Designing a Minibinder for a Putative Pre-16S rRNA Nuclease

How does a small helical protein cover a surface where greasy and charged side chains lie side by side? Burying the first kind is usually favorable, while burying the second costs hydration that a polar partner must repay. Our target, a putative pre-16S rRNA nuclease from Gammaproteobacteria, poses this problem at a largely helical site.

Target sequence: MSDIKKYNRFLAFDYGEKRTGVATGNLTMQTTQALTVLSCHNDQPNWLDIESIINEWQVEAFVVGLPLNMDGSEQEITIKAKKFGNRLHGRFGLPLFFHDERLSSVEVKEYLFELGGYKKVCQDIDAYAAELILKSFFAENLY

Starting binder, 69 residues: QTELERIIDEIVRRLERQGTKRAKRGIKLLRRLYRRAKIGSKRTRELALFISKAFLAILKELEAEEANQ

Structure prediction before any mutation:
């Protein structure tokens, strides 16, 4: 793994099979920002959309949340998140970091979608989750 | 009582008044979210709070729509 302190501008992902939350951040400035949510087709977001974000924000490195079980073991979505992360690295050549994430909120998010049909609210949640992943990643790597 | 607990209690009260099967399922899912947040990191609790605020906002909006019918 590359030394995280070599990079400033990060793009973080909360991977999901249907939607992937995206956030950007700057390690030196200690800032994070929920950015958007990408729709996924065949378990993968549109790579051109990701390329556009990389260019716009001058991204230097990636962070992908690993949705582990509470005991730290892997589950099926964890494997898919790793595959997504490896494809990011392979396609764009930027350093990749994984960050431990153990909260599964999928059931509640799907319930809220069914209850009100509010696609925007679900997108806000996904993007915010990506931002929290990045905040946590930065906090763990300050000391 | 934490902000998360206060919001969850409010959602539960509203869903209990409905009494539907869907409302009971929502209560179960929300309590599961809370249990995970209690034993989770600060990030986990922040996410649970955000989701709970969204849940309450949606529920209030739907109640207002029903009152207009």
């Amino acid at each position: 793994m590359s030394d995280i302190k070599k990079y400033n501008r990060f793009l973080a992902f909360d991977y999901g099979e249907k939607r992937t939350g995206v956030a950007t951040g700057n390690l030196t400035m200690q800032t994070t920002q929920a950015l958007t949510v990408l729709s996924c087709h065949n378990d993968q977001p549109n790579w051109l959309d990701i390329e556009s974000i990389i260019n716009e924000w001058q991204v230097e490195a990636f962070v992908v949340g690993l949705p582990l079980n509470m005991d730290g073991s892997e589950q099926e979505i964890t494997i898919k998140a790793k595959k997504f992360g490896n494809r990011l690295h392979g396609r764009f050549g930027l350093p990749l970091f994984f960050h431990d994430e153990r909260l599964s909120s999928v059931e509640v998010k799907e319930y809220l979608f069914e209850l009100g049909g509010y696609k925007k609210v679900c997108q806000d949640i996904d993007a915010y989750a990506a931002e929290l992943i990045l905040k946590s990643f930065f906090a763990e790597n300050l000391y | 009582q934490t902000e998360l607990e206060r919001i969850i209690d409010e959602i539960v009260r509203r869903l209990e008044r409905q009494g539907t099967k869907r409302a009971k399922r929502g209560i179960k899912l929300l309590r599961r979210l809370y249990r995970r947040a209690k034993i989770g990191s600060k990030r986990t609790r922040e996410l649970a709070l955000f989701i709970s605020k969204a849940f309450l906002a949606i529920l209030k909006e739907l109640e207002a729509e029903e009152a207009n019918q």

All structures and binding outcomes here are computed, with no measurements behind them. Mutations are always in the binder, and each variant is compared with the parent sequence, the best design so far.

1. G26Y replaces a helix 2 glycine that grazes target Tyr111, and E61M replaces a helix 3 glutamate with no steady target contact. Predicted call: far worse. The variant cannot be placed reliably on the target. A ring may crowd the spot that glycine leaves open, but the two effects cannot be separated here.

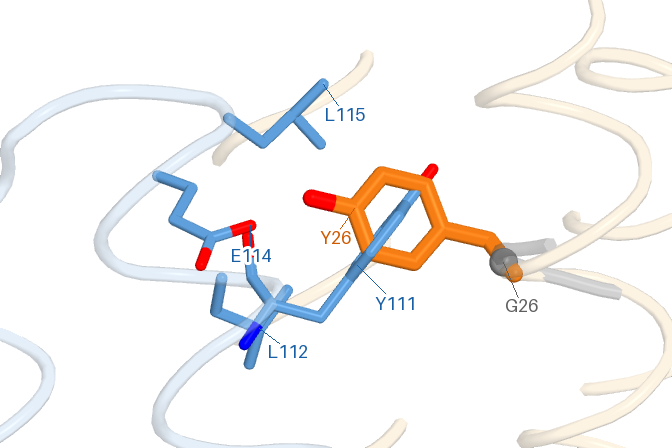
G26Y overlaid on the parent pose, with the old residue gray, the new one orange, and target Tyr111, Leu112, Glu114 and Leu115 blue. In every panel, a dashed line is a polar contact in that particular model; a bond that most other predictions lack is treated as absent in the text.

2. E61V changes the same glutamate alone. Our model estimates that it greatly diminishes binding, and no dependable complex emerges. Contacts do not explain this, since binder Glu61 has no steady partner on the target. Valine's poor helix propensity or the lost charge may matter.

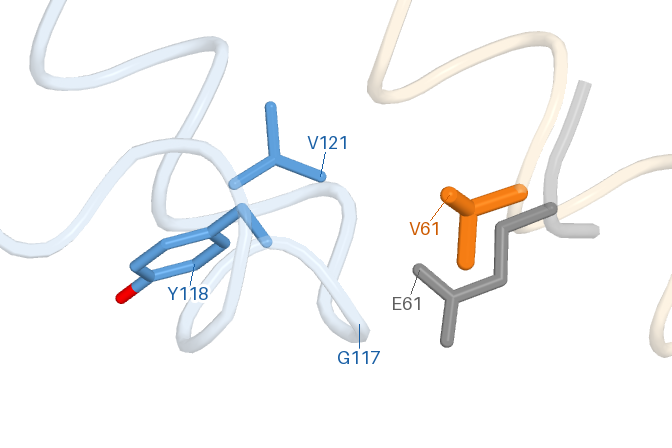
E61V, with target Gly117, Tyr118 and Val121.

3. A change is made to the binder: F55S, at a helix 3 ring resting against target Tyr111 and Leu112. The predicted outcome is a steep decline, with no trustworthy binding geometry. Small, polar serine probably cannot replace the nonpolar surface that phenylalanine buries.

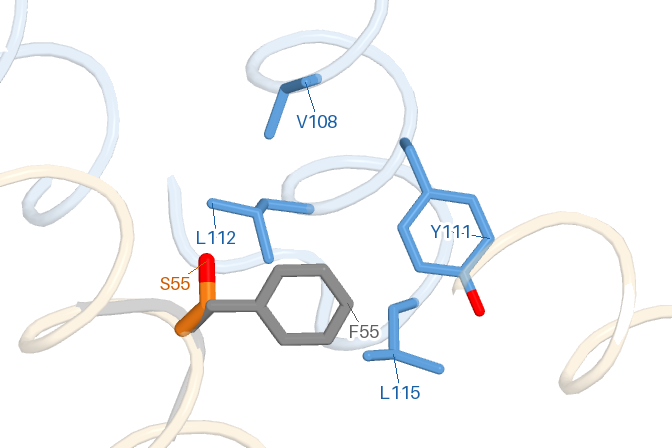
F55S overlaid on the parent pose, with target Val108, Tyr111, Leu112 and Leu115.

4. A23I enlarges a helix 2 alanine that brushes target Tyr111, while R43F replaces a helix 3 arginine lying against target Leu132 and Ser136. Predicted call: far worse. The bound arrangement is uncertain. Either hydrophobic side chain might fit poorly, and neither can be singled out.

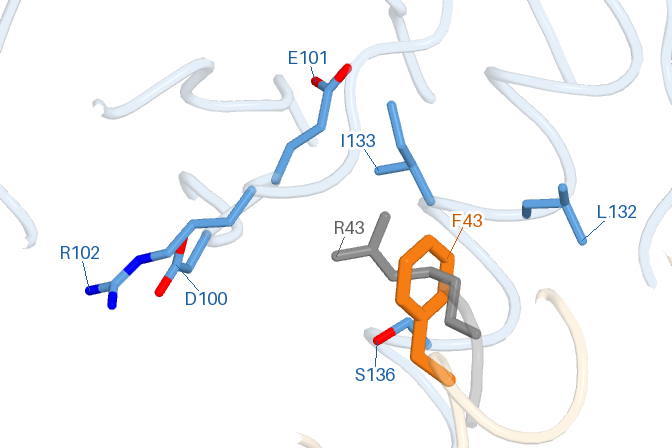
R43F, with target residues including Glu101, Leu132 and Ser136.

5. G26F alone puts a ring where the binder's glycine skims target Tyr111. Our model estimates that it sharply weakens binding, and finds no convincing placement. The likely reason is steric: helix 2 may pass too close to the target to admit a large side chain.

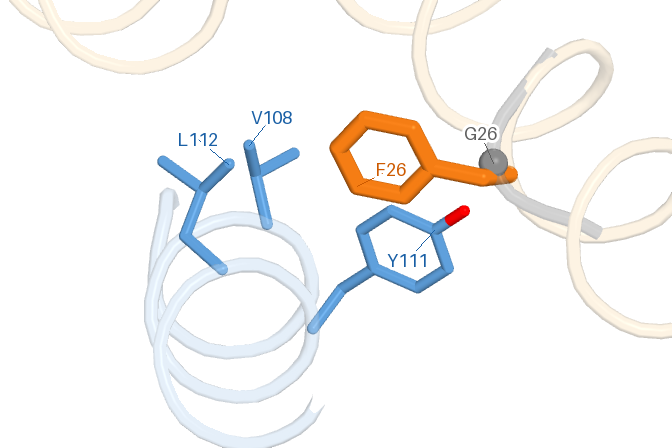
G26F superimposed on the parent pose, with target Val108, Tyr111 and Leu112.

6. Two changes are made to the binder: G26W, beside target Tyr111, and T44V, at a helix 3 threonine touching target Leu103. The computed outcome is a large decline, without a reliable complex. Crowding by tryptophan would agree with trial 5, so we learn little about the valine.

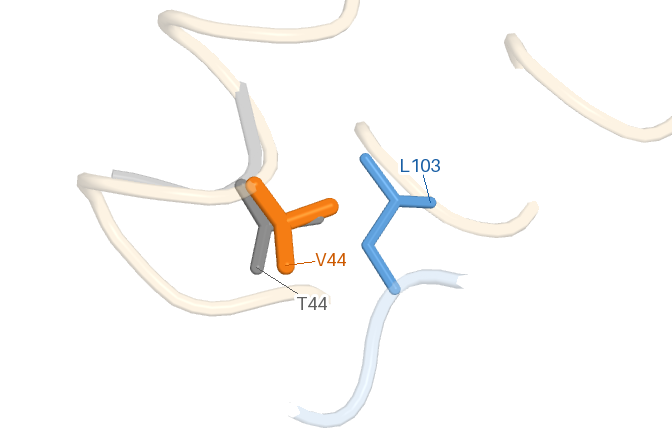
T44V overlaid on the parent pose, with target Leu103.

7. L47E puts a charge on helix 3 where leucine meets target Leu103, Ala129 and Leu132. Predicted call: about the same, so leucine stays. The glutamate keeps the Leu132 contact and hydrogen-bonds to target Ser105, which binder Ile51 now also touches. These gains may offset the lost nonpolar packing.

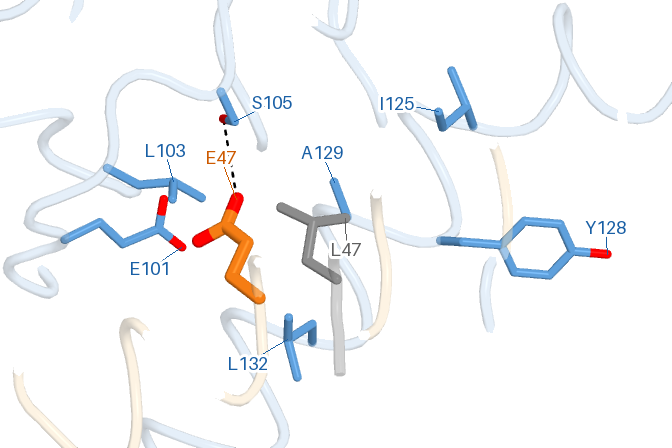
L47E, with target residues including Leu103, Ser105, Ala129 and Leu132.

8. I58M alters a helix 3 isoleucine nestled among target Leu112, Leu115 and Val121, and E61L replaces the glutamate that lacks a steady partner. Our model estimates that the pair greatly diminishes binding, leaving the pose unresolved. Leucine favors helices, so if position 61 is responsible, lost charge explains its variants better than helix propensity does. Methionine may also contribute.

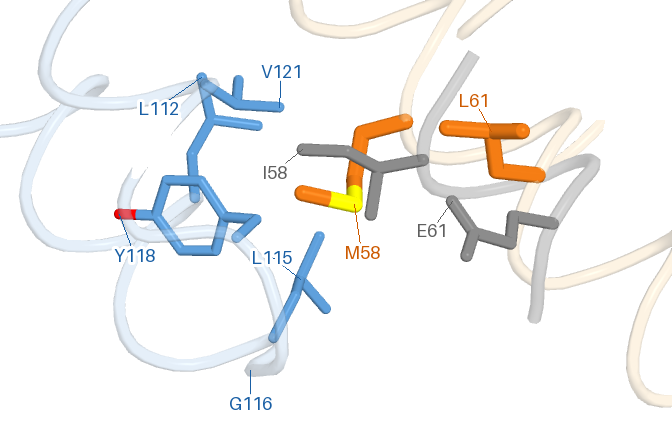
I58M and E61L, with target Leu112, Leu115, Tyr118 and Val121.

9. A change is made to the binder: I58K, at the same contact with target Leu112, Leu115 and Val121. The predicted outcome is a severe decline, and no credible pose is found. Lysine probably pays to shed water among these nonpolar groups and gets little in return.

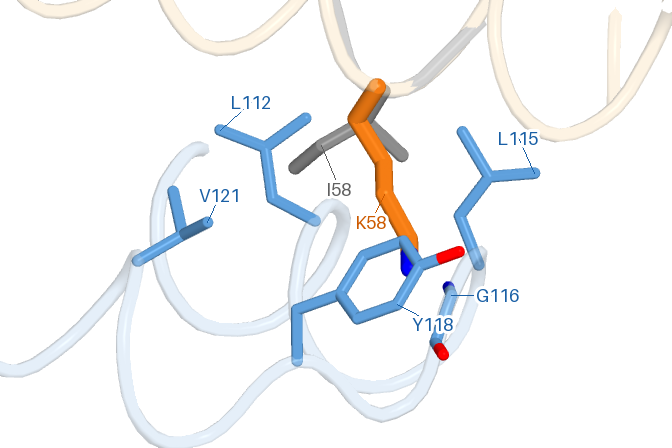
I58K laid onto the parent pose, with target Leu112, Leu115, Tyr118 and Val121.

10. L33F and I39K both alter helix 2, where the leucine contacts target Leu103 and Val108 and the isoleucine contacts target Met70. Predicted call: better, and both enter the parent sequence. Binder Phe33 keeps leucine's partners and adds target Ser105, while binder Lys39 makes no lasting contact. The ring plausibly fills the space more fully, though neither mutation is tested alone.

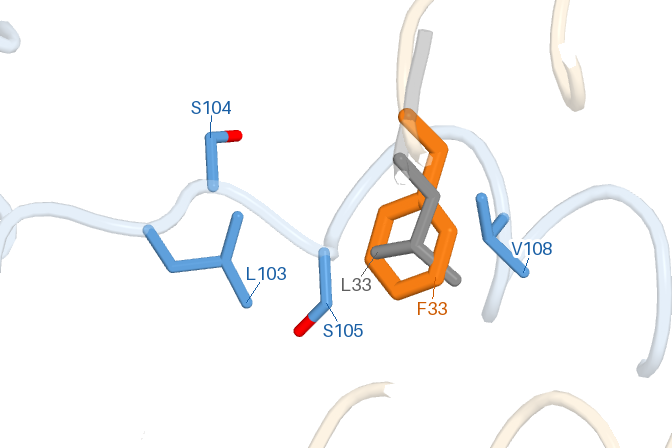
L33F, with target Leu103, Ser104, Ser105 and Val108.

11. R32K changes a helix 2 arginine salt-bridged to target Glu107, and F50R replaces a helix 3 ring lying on target Asp124, Ile125 and Tyr128. Our model estimates much weaker binding, with no well-defined complex. Lost aromatic packing is a plausible cause, but the shorter lysine could also weaken the salt bridge.

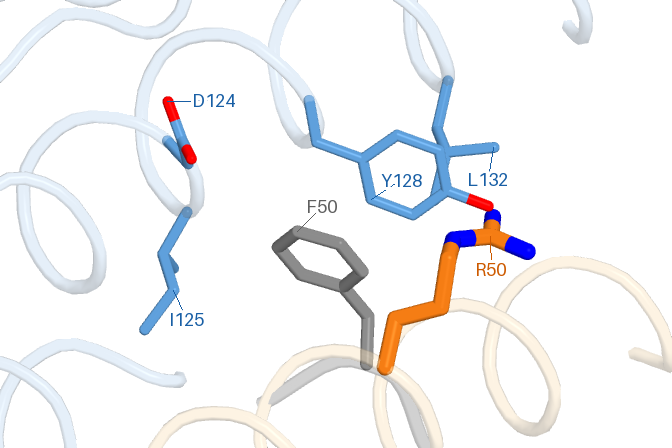
F50R overlaid on the parent pose, with target Asp124, Ile125 and Tyr128.

12. A change is made to the binder: A23S, at the alanine brushing target Tyr111. The predicted outcome is essentially no change, and alanine stays. Serine makes the same glancing contact, suggesting that either small side chain fits.

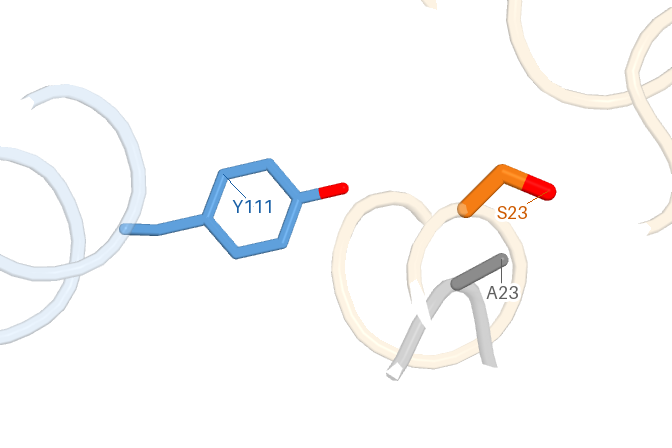
A23S, with target Tyr111.

13. G26R replaces the glycine beside target Tyr111, and L62M replaces a helix 3 leucine resting on target Leu115. Predicted call: far worse. No reliable structure results. Methionine's share is unknown, but arginine is another large residue at binder position 26, consistent with a shortage of room.

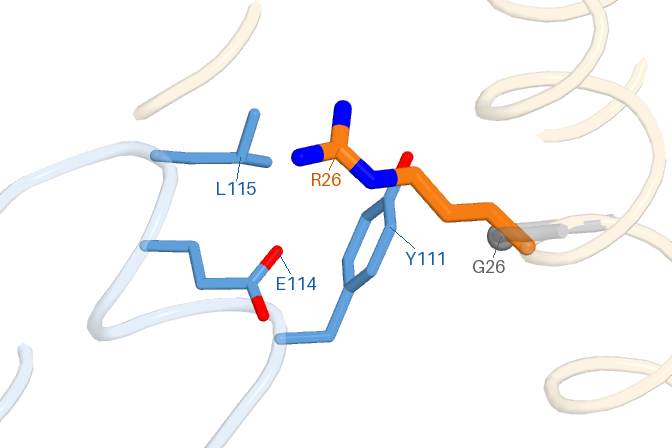
G26R superimposed on the parent pose, with target Tyr111, Glu114 and Leu115.

14. F50E and L62K put charges where phenylalanine meets target Asp124, Ile125 and Tyr128, and where leucine meets target Leu115. Our model estimates that they sharply reduce binding, and it cannot settle on a pose. Either may sacrifice hydrophobic packing, and the glutamate may also repel target Asp124.

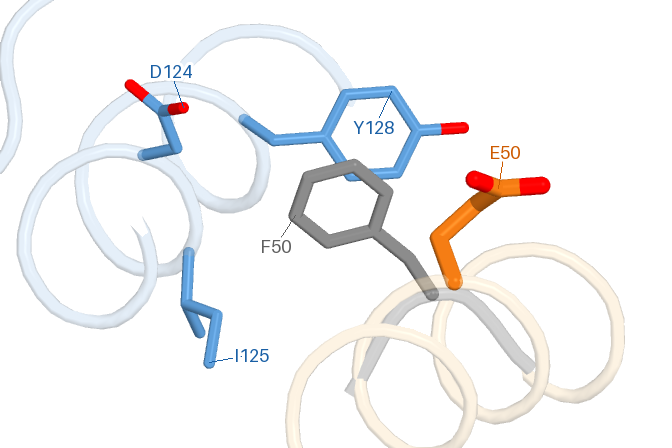
F50E laid onto the parent pose, with target Asp124, Ile125 and Tyr128.

15. A change is made to the binder: R36K, at a helix 2 arginine in light contact with target Leu103, Ser104 and Glu107. The computed outcome is no appreciable change, so arginine remains. The lysine grazes target Met70 and Leu103, and binder Glu61 picks up target Lys119. Keeping the charge at a loosely engaged position probably disturbs little.

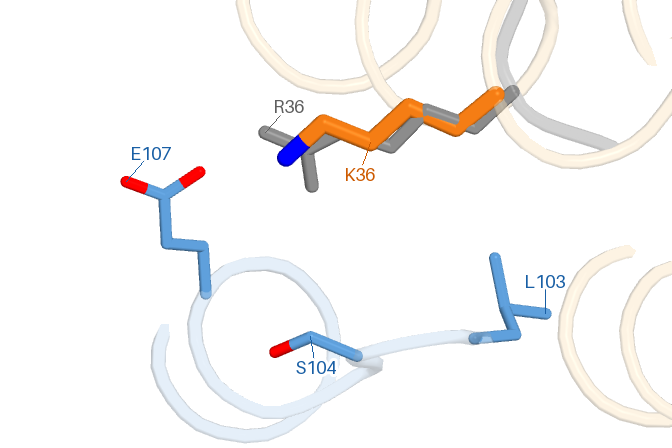
R36K, with target Leu103, Ser104 and Glu107.

16. R43E reverses the charge of a helix 3 arginine that, in the current parent sequence, leans on target Ser136. Predicted call: better, and the mutation is carried forward. The glutamate touches target Lys135 as well as Ser136, although binder Ala54 loses target Ile125 and binder Ile58 loses target Leu115. An acid probably suits the neighborhood of Lys135 better than a base, even without forming a salt bridge.

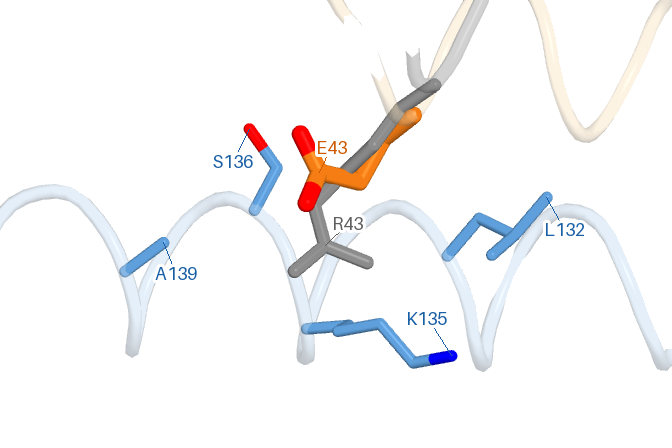
R43E, with target Leu132, Lys135, Ser136 and Ala139.

17. L30F enlarges a helix 2 leucine that has no steady target contact. Our model estimates that it greatly boosts binding, and it joins the parent sequence. The ring reaches target Val108, and binder Arg36 gains a salt bridge to target Glu107. Meanwhile, binder Arg25, Phe55 and Ile58 lose contact with target Tyr111, Val108 and Leu112, respectively. Phenylalanine may fill a gap and let the helices settle differently.

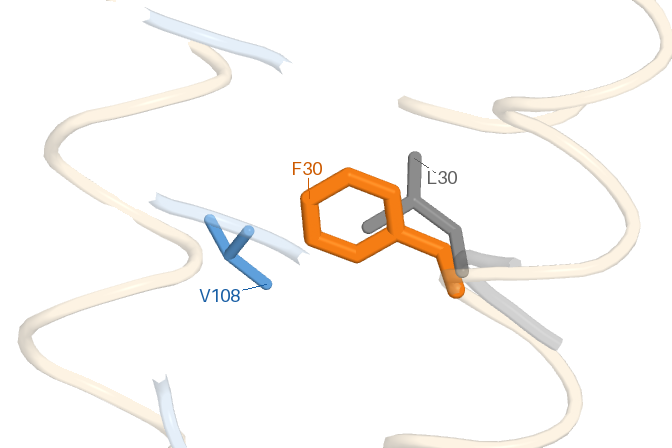
L30F, with target Val108.

18. A change is made to the binder: R25L, at a helix 2 arginine salt-bridged to target Glu114. The predicted outcome is a large decline. Leucine finds no steady partner. Binder Arg22 takes over Glu114 but gives up its backbone hydrogen bond to target Tyr111 and its contact with target Leu115, and binder Arg36 loses its salt bridge. New contacts from binder Leu15 to target Tyr111 and binder Phe33 to target Ser105 apparently cannot compensate.

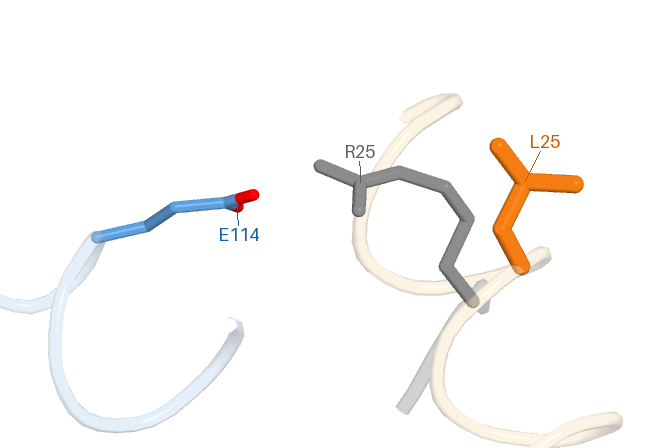
R25L, with target Glu114.

The best design in the series carries L30F, L33F, I39K and R43E, and is predicted to bind far better than the start.

Final sequence: QTELERIIDEIVRRLERQGTKRAKRGIKLFRRFYRRAKKGSKETRELALFISKAFLAILKELEAEEANQ

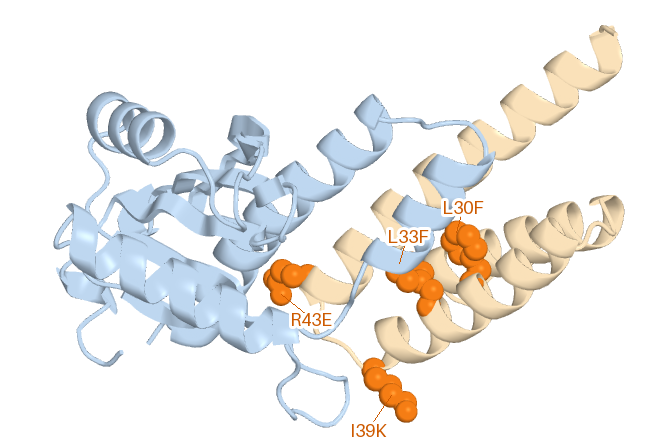
The final complex, with the target pale blue, the binder pale orange, and side chains that differ from the start as orange spheres.

What does this target want from a binder? The predictions favor a hydrophobic face spread over two helices. On helix 2, binder Leu29, Phe30 and Phe33 gather around target Val108, with the clearest evidence for a ring at position 30. On helix 3, they favor aromatic Phe55 against target Tyr111 and Leu112, and nonpolar Ile58 near target Val121. Binder Phe50, Ile51 and Leu62 extend this face, though none is tested alone.

Around that face, the predictions favor complementary charges: binder Arg25 for target Glu114, binder Arg32 and Arg36 for target Glu107, and binder Glu43 and Glu46 near target Lys135. They tolerate serine at binder position 23, lysine at 36 and glutamate at 47. They disfavor bulk in place of binder Gly26, serine at 55, lysine at 58, and hydrophobic replacements for binder Arg25 or Glu61, even though the latter has no steady target contact in the final design.